Researcher: Which surface of the target does the binder cover? The target is tRNA(His) guanylyltransferase from Methanobacteriales, and the binder is a 65-residue minibinder.

Target sequence: MKDYEIYSNLKVPKNSNIILRLDGRKFHSLAKYLALKKPYDNNFAKLMSEVSLDIFNQFSPKFIYTFSDEISILLDEIPFLGRVEKLNSVFSSIASSSFTYHLLNDFKDDFNMDKLDEDDRNVIFPVSFDSRVIPIVNEDIYDYFKWRQDEAWRNCVNAYGIWALKKEFSPQIANEKIKGLKSSEIHELLFKKGINLNDVDTWKKRGIGIYKIENQIEGFNPVKEEKTVSYRSEVFVDYELELFNKEYFYRF

Starting binder: FNLDGMSPREKLAELRILEAYYDEIVDDYLDYFPYAGPEDREALAYNGDILRRVNDRIEEVEAEL

A model of the two together, with the target as the first chain:
Amino acid sequence: MKDYEIYSNLKVPKNSNIILRLDGRKFHSLAKYLALKKPYDNNFAKLMSEVSLDIFNQFSPKFIYTFSDEISILLDEIPFLGRVEKLNSVFSSIASSSFTYHLLNDFKDDFNMDKLDEDDRNVIFPVSFDSRVIPIVNEDIYDYFKWRQDEAWRNCVNAYGIWALKKEFSPQIANEKIKGLKSSEIHELLFKKGINLNDVDTWKKRGIGIYKIENQIEGFNPVKEEKTVSYRSEVFVDYELELFNKEYFYRF
Amino acid sequence: FNLDGMSPREKLAELRILEAYYDEIVDDYLDYFPYAGPEDREALAYNGDILRRVNDRIEEVEAEL
Repeated sequence: MKDYEIYSNLKVPKNSNIILRLDGRKFHSLAKYLALKKPYDNNFAKLMSEVSLDIFNQFSPKFIYTFSDEISILLDEIPFLGRVEKLNSVFSSIASSSFTYHLLNDFKDDFNMDKLDEDDRNVIFPVSFDSRVIPIVNEDIYDYFKWRQDEAWRNCVNAYGIWALKKEFSPQIANEKIKGLKSSEIHELLFKKGINLNDVDTWKKRGIGIYKIENQIEGFNPVKEEKTVSYRSEVFVDYELELFNKEYFYRF
Repeated sequence: FNLDGMSPREKLAELRILEAYYDEIVDDYLDYFPYAGPEDREALAYNGDILRRVNDRIEEVEAEL
């Protein structure tokens, strides 16, 4: 009986912007069993970008932001009549399926998938993401993405700090030293060890953005024998994000 | 775990087994910190405190030798 589906009519508020945030479930364990490079793995970031691209191609959102194992999606048109059950279930399903497909086909050699034993495969698979629906007003869109980009920065500083400390100290001592430090103190510690965070790849510090851009295309009109200009939208994966500000989000 | 009734040398042997166990757990959480969720961070704090206490206890027992 459909009357027992008591959450099926739960819908997002009308006239709200909608952000979905997907988080990889147990990706700390996944990272271990995939033997990800430390502090960051370039191929893992590429894999997350491919997942984000598959989502973008299905739903044409305004903006996708990804770092580590999370994906934030600023929707354009709200699919499924705004039904919360559908938003969470379908997006999570696509992310999980897309990740698994790319891992096994496009990144098989990068993560040595053919060399995994059965126990390792049982930890890695099934891959899953969860999702949450976040209604937000226009004025707070920047605040949301700034909040996540600040987390990407803190994640990067801590990851490099831990990596550097573990070269010299036991896990216990490294853990205790990092727990008491602010990001600025970790930055200074790294600098003394010859690690300048200014030289670290931008996507590690600021995350990765996915959005449409317009490109100018030159053509030729053979009838008029003249050059023409047209515009083509394409999806861009931005590994060189600026620090977010309010003006950045006017473009969407 | 219970160390009562052990000699200092027996206590050290047991504590060093515990140290190795918790050291590996803490090391694993630290290695993949960028991918840690809230539950993983809580587990790191919990196991890190246990590891610290084990090492404090080793130092106490070593002082008795």

Modeller: It covers target helices bearing H28, K32, N155 to K166, and P171 to E176, along with loop residues such as K38, Y40 and S68. The binder meets them with two helices and their connecting loop. All structures and changes in binding here come from computation, not measurement.

Researcher: What does D23E/L30V do? In the binder's first helix, D23 touches target P171, while L30 sits among target I162, K166, P171 and N175.

Modeller: It is predicted to be harmful, so the starting design remains the running best. E23 loses steady contact with the target. V30 keeps leucine's neighbours, but being shorter may fill the space less well. Either substitution could be responsible.

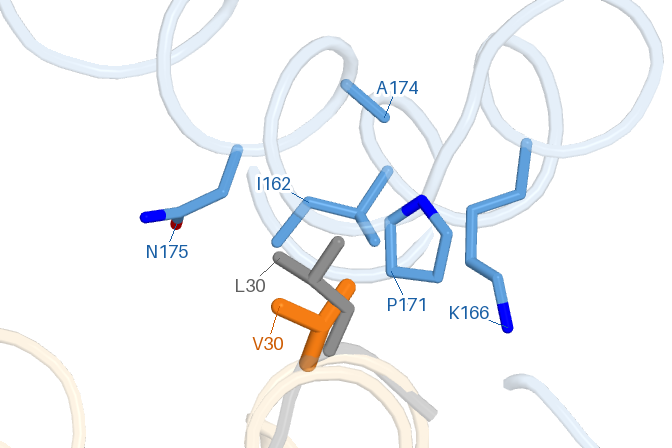
L30V beside target I162, K166, P171 and N175, with the old side chain gray, the new one orange and target residues blue. The close-ups each come from a single predicted structure, whose polar contacts are dashed; some don't hold up in repeat predictions, and the text doesn't count them.

Researcher: And D27S/A45Q? Binder D27 touches target P171 and meets K166 through a salt bridge and a backbone hydrogen bond. A45, in the second helix, has no lasting contact.

Modeller: Predicted affinity increases, and both substitutions are carried forward. S27 trades the salt bridge for a hydrogen bond to K166 and keeps the other contacts, while Q45 makes no steady ones. A small neutral partner seems sufficient here, though the credit can't be divided.

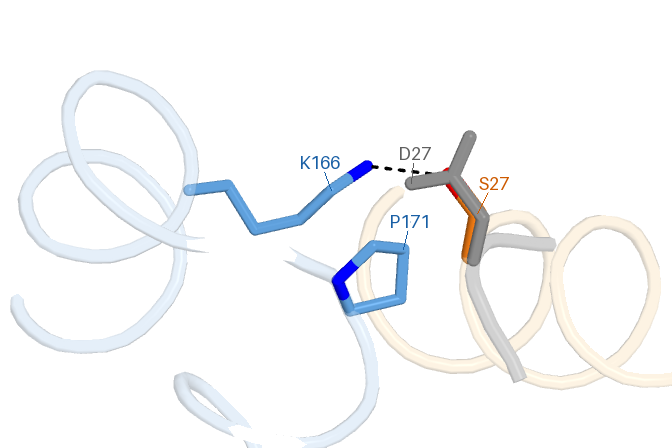
D27S with target K166 and P171.

Researcher: What about Y29T/N55R? Binder Y29 rests against target H28, and N55, in the second helix, hydrogen-bonds to target Q172.

Modeller: That mutant is predicted to destabilize the complex. R55 keeps the bond to Q172, but T29 only grazes H28, and binder Y32 loses touch with that histidine too. Threonine probably can't replace the broad face of an aromatic ring.

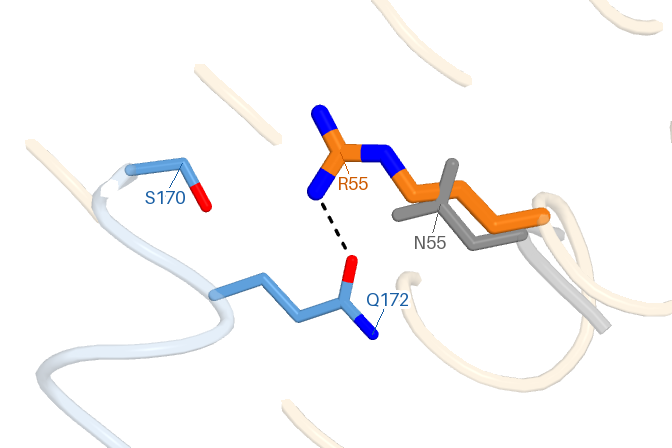
N55R with target S170 and Q172.

Researcher: How does F33Y/E62K fare? F33, in the binder's loop, lies against target N158 and I162. E62 has no steady target partner.

Modeller: It brings a predicted gain and becomes the running best. Y33 keeps the same partners, and K62 stays unengaged. Binder R52 picks up target Q172, while Y32 loses target H28 and K38. A hydroxyl may suit this partly polar patch, but the contacts don't clearly explain the gain.

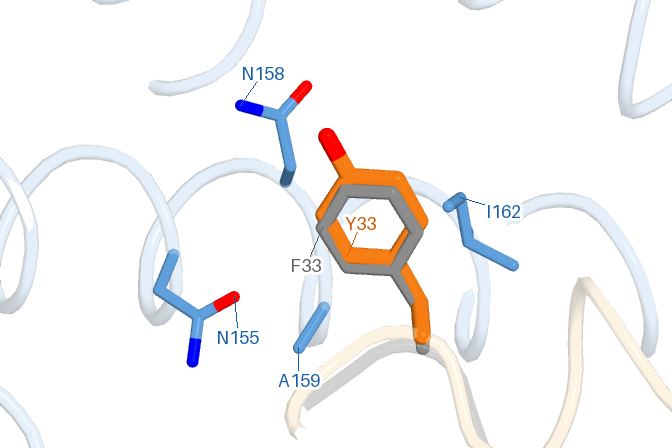
F33Y with target N155, N158, A159 and I162.

Researcher: Take P34N/L44T/Q45F. The binder's loop residue P34 touches target Y40 and A159, with backbone hydrogen bonds to S68 and N155. In the second helix, L44 meets target N175, and Q45 brushes N175 and K179.

Modeller: The predicted loss is large. The binder can't be placed with confidence, so there are no new contacts to interpret. Asparagine may fit the loop's site poorly, but the helix substitutions could equally be responsible.

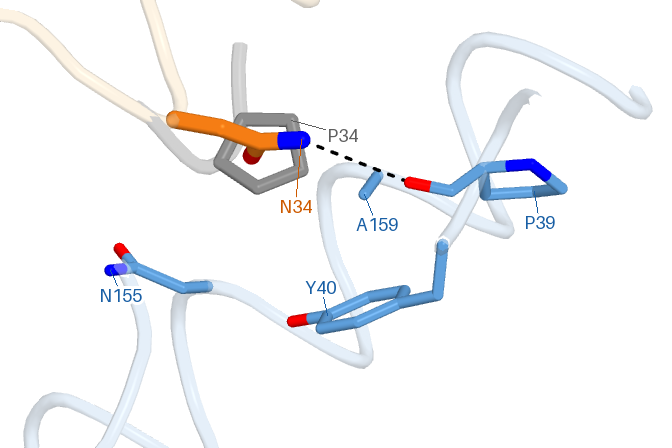
P34N with target P39, Y40, N155 and A159.

Researcher: What of S7T/P34A/R57A? Of these binder residues, only P34 steadily touches the target, around Y40 and A159.

Modeller: It is predicted to be harmless but no real help, so the running best stands. A34 gives up A159 yet keeps Y40 and the backbone bonds to S68 and N155. Those bonds evidently don't require the proline ring.

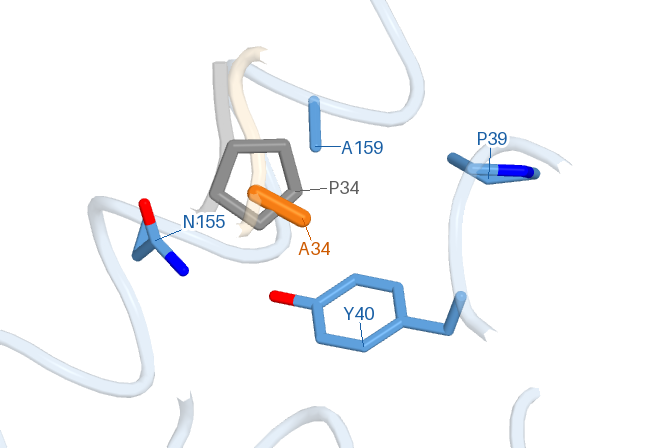
P34A with target P39, Y40, N155 and A159.

Researcher: And P34A/N47H? The same proline is replaced, along with N47, a second-helix binder residue without a steady target contact.

Modeller: Predicted affinity decreases sharply, and no reliable binding arrangement emerges. Since A34 is tolerated in the previous mutant, suspicion falls on H47 or the combination. It might disturb the binder's own packing, but the contacts offer no explanation.

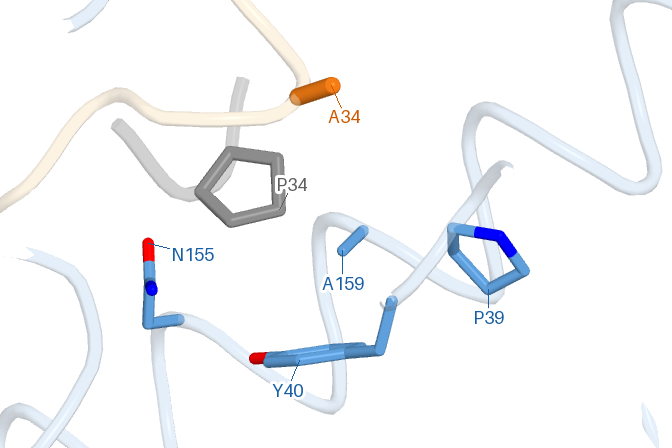
P34A, laid onto the earlier design's pose, with target P39, Y40, N155 and A159.

Researcher: What happens with E24P/P34A/R57A? Binder E24, in the first helix, has no lasting target contact, nor does R57. P34 still sits against target Y40 and A159.

Modeller: This is predicted to be helpful, and all three substitutions join the running best. A34 again keeps Y40 and its backbone bonds. Binder Y32 regains target K38, while N55 loses its hydrogen bond to target Q172. The comparison with S7T/P34A/R57A points to adding P24, or to retaining S7. Neither touches the target steadily, so an effect on the binder's shape is plausible, although proline usually strains a helix.

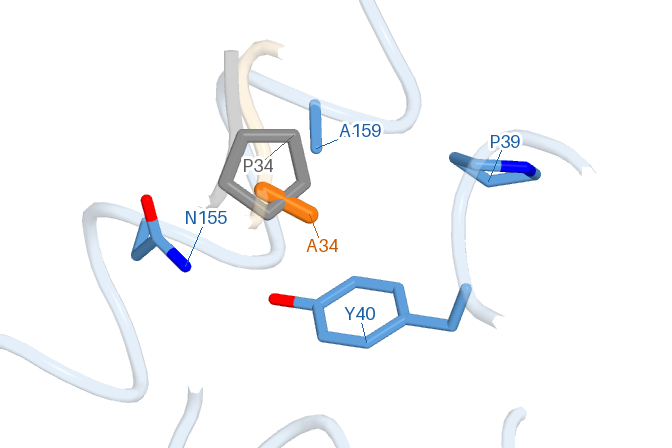
P34A with target P39, Y40, N155 and A159.

Researcher: Consider D23L/Y32I. Binder D23 touches target P171, and Y32, at the end of the first helix, spans target A31, K32, L36 and K38.

Modeller: The result is a predicted loss. L23 still meets P171, but I32 reaches only H28 and A31. Tyrosine's ring can lie along leucine and the hydrocarbon stems of lysines, and isoleucine probably lacks that reach.

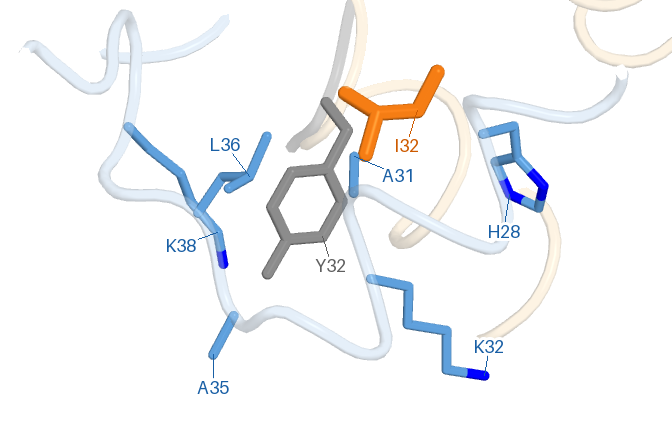
Y32I with target H28, A31, K32, L36 and K38.

Researcher: How about Y29L/Y35T? Binder Y29 touches target H28 and forms a backbone hydrogen bond with it. Y35, in the loop, nestles among target A31, L36, F44 and S68 and hydrogen-bonds to the backbone of target D41.

Modeller: The pair is predicted to be harmful. L29 still touches H28 but loses the bond, and T35 retains only F44. Threonine likely leaves this largely hydrophobic pocket underfilled, with its hydroxyl too far from D41.

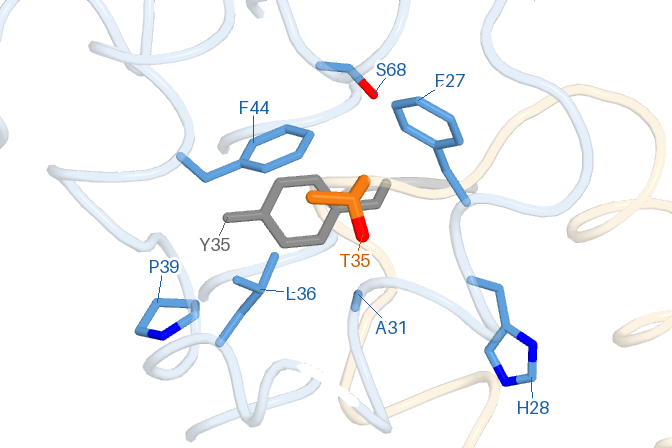
Y35T with target F27, H28, A31, L36, F44 and S68.

Researcher: And A34M/L51F? Binder A34 touches target Y40, with backbone bonds to S68 and N155. L51, in the second helix, leans on target Q172.

Modeller: It is predicted to destabilize the complex severely. M34 presses against Y40, S68 and N155 but loses the backbone bond to N155, and binder Y35 loses its bond to target D41. F51 touches P171 as well as Q172. The added bulk may push the loop out of position.

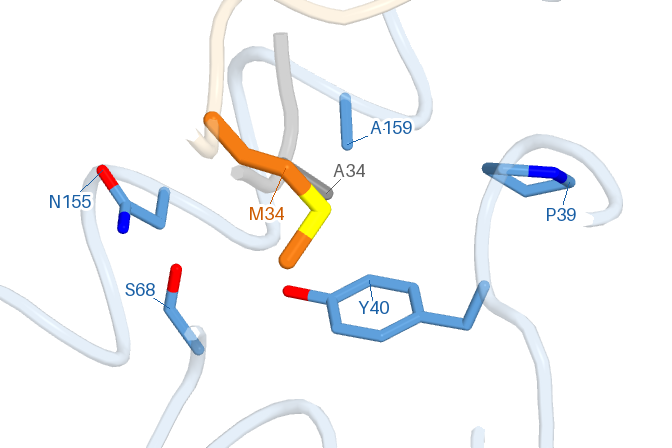
A34M with target P39, Y40, S68, N155 and A159.

Researcher: What does L30D/R41Y/Q45R do? Binder L30 occupies the target's I162, K166, P171 and N175 patch. In the second helix, R41 forms a salt bridge with target E151, and Q45 skims N175 and K179.

Modeller: It gives a large predicted loss, with no trustworthy placement of the binder. Aspartate puts charge against nonpolar I162 and P171, and tyrosine can't supply the salt bridge. Both are plausible costs, but neither is isolated.

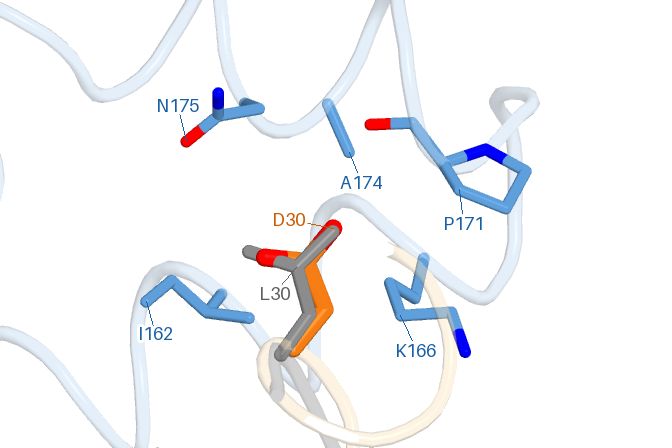
L30D, laid onto the earlier design's pose, with target I162, K166, P171 and N175.

Researcher: What about Y32T/Y35I/L51M? Binder Y32 covers the target from A31 to K38, Y35 fills the pocket by F44, and L51 touches Q172.

Modeller: Predicted affinity decreases greatly. T32 hydrogen-bonds to target H28 and touches A31, but abandons K32, L36 and K38. I35 gains F27 and a backbone bond to S68, yet loses L36 and D41. M51 keeps Q172. Binder A34 loses its backbone bonds, suggesting that the tyrosines also help seat the loop.

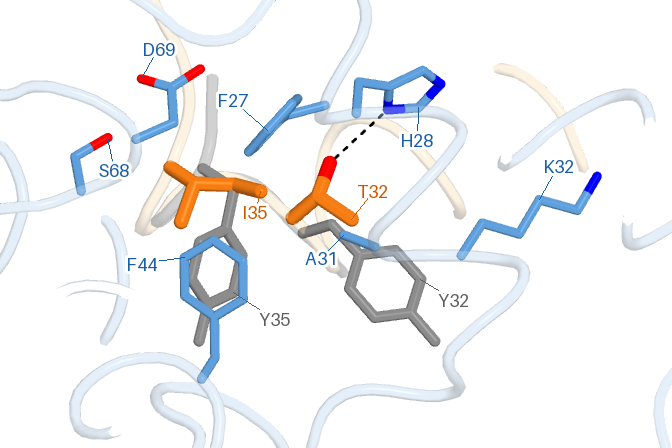
Y35I and Y32T with target F27, H28, A31, K32, F44 and S68.

Researcher: Take D28L/Y29N/R41P. Binder D28 forms a salt bridge with target K32, both D28 and Y29 make backbone bonds with H28, and R41 pairs with target E151.

Modeller: This is predicted to be very harmful, and the binder's position becomes uncertain. The mutant removes salt-bridging side chains and an aromatic ring while putting proline in the second helix. Any of these could contribute.

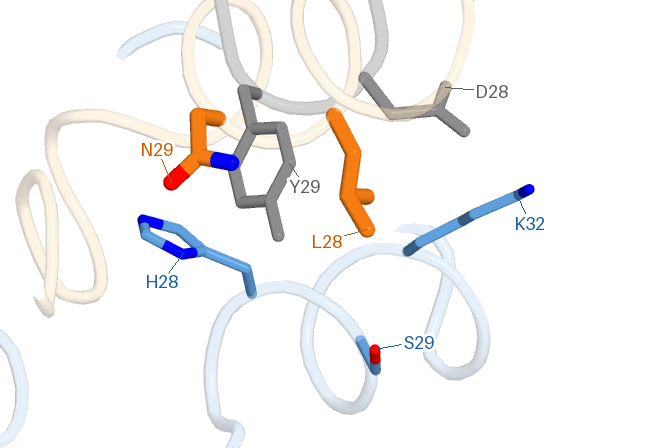
D28L and Y29N with target H28, S29 and K32.

Researcher: And R41A/L51F? Binder R41 has its salt bridge to target E151, and L51 rests on Q172.

Modeller: The complex is predicted to be strongly destabilized. A41 has no steady contact, while F51 stays on Q172 and binder R52 slips off it. Losing the charge pair is a likely cost, but F51 also appears in the poorly faring A34M/L51F, so either could matter.

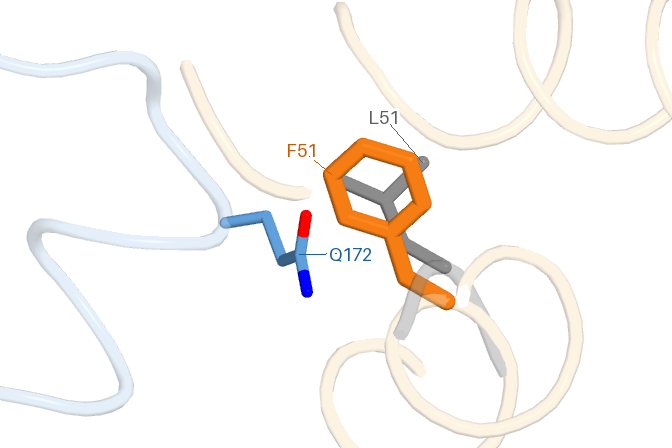
L51F with target Q172.

Researcher: Which design is best overall?

Modeller: The one carrying E24P/D27S/F33Y/P34A/A45Q/R57A/E62K. It is predicted to bind far better than the starting design, with a confidently modelled interface.

Final binder: FNLDGMSPREKLAELRILEAYYDPIVSDYLDYYAYAGPEDREALQYNGDILRRVNDAIEEVKAEL

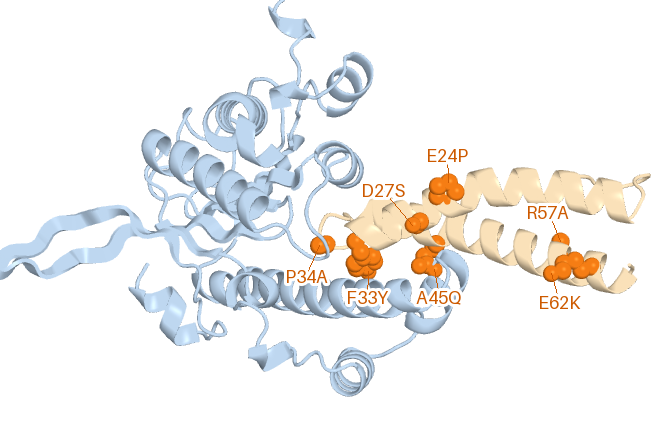
The whole final complex, with the target pale blue, the binder pale orange and the side chains that differ from the start as orange spheres.

Researcher: So what does this target want from a binder?

Modeller: The predictions favor an aromatic stretch at the end of the first helix and in the loop: binder Y29 against target H28, Y32 across K32, L36 and K38, Y33 on N158 and I162, and Y35 in the F44 pocket. Binder position 34 suits a compact alanine or proline, with its backbone bonded to target S68 and N155. Leucine is favored at binder position 30, by target I162 and P171, and at 51, by Q172.

Around these, the favored design has binder S27 hydrogen-bonded to target K166, and salt bridges from binder D28 to target K32, D31 to K38 and K166, and R41 to E151. The predictions argue against shrinking the tyrosines, adding bulk at 34 or 51, putting charge at 30, or removing R41. Because the substitutions come in groups, advice on any single position remains an inference.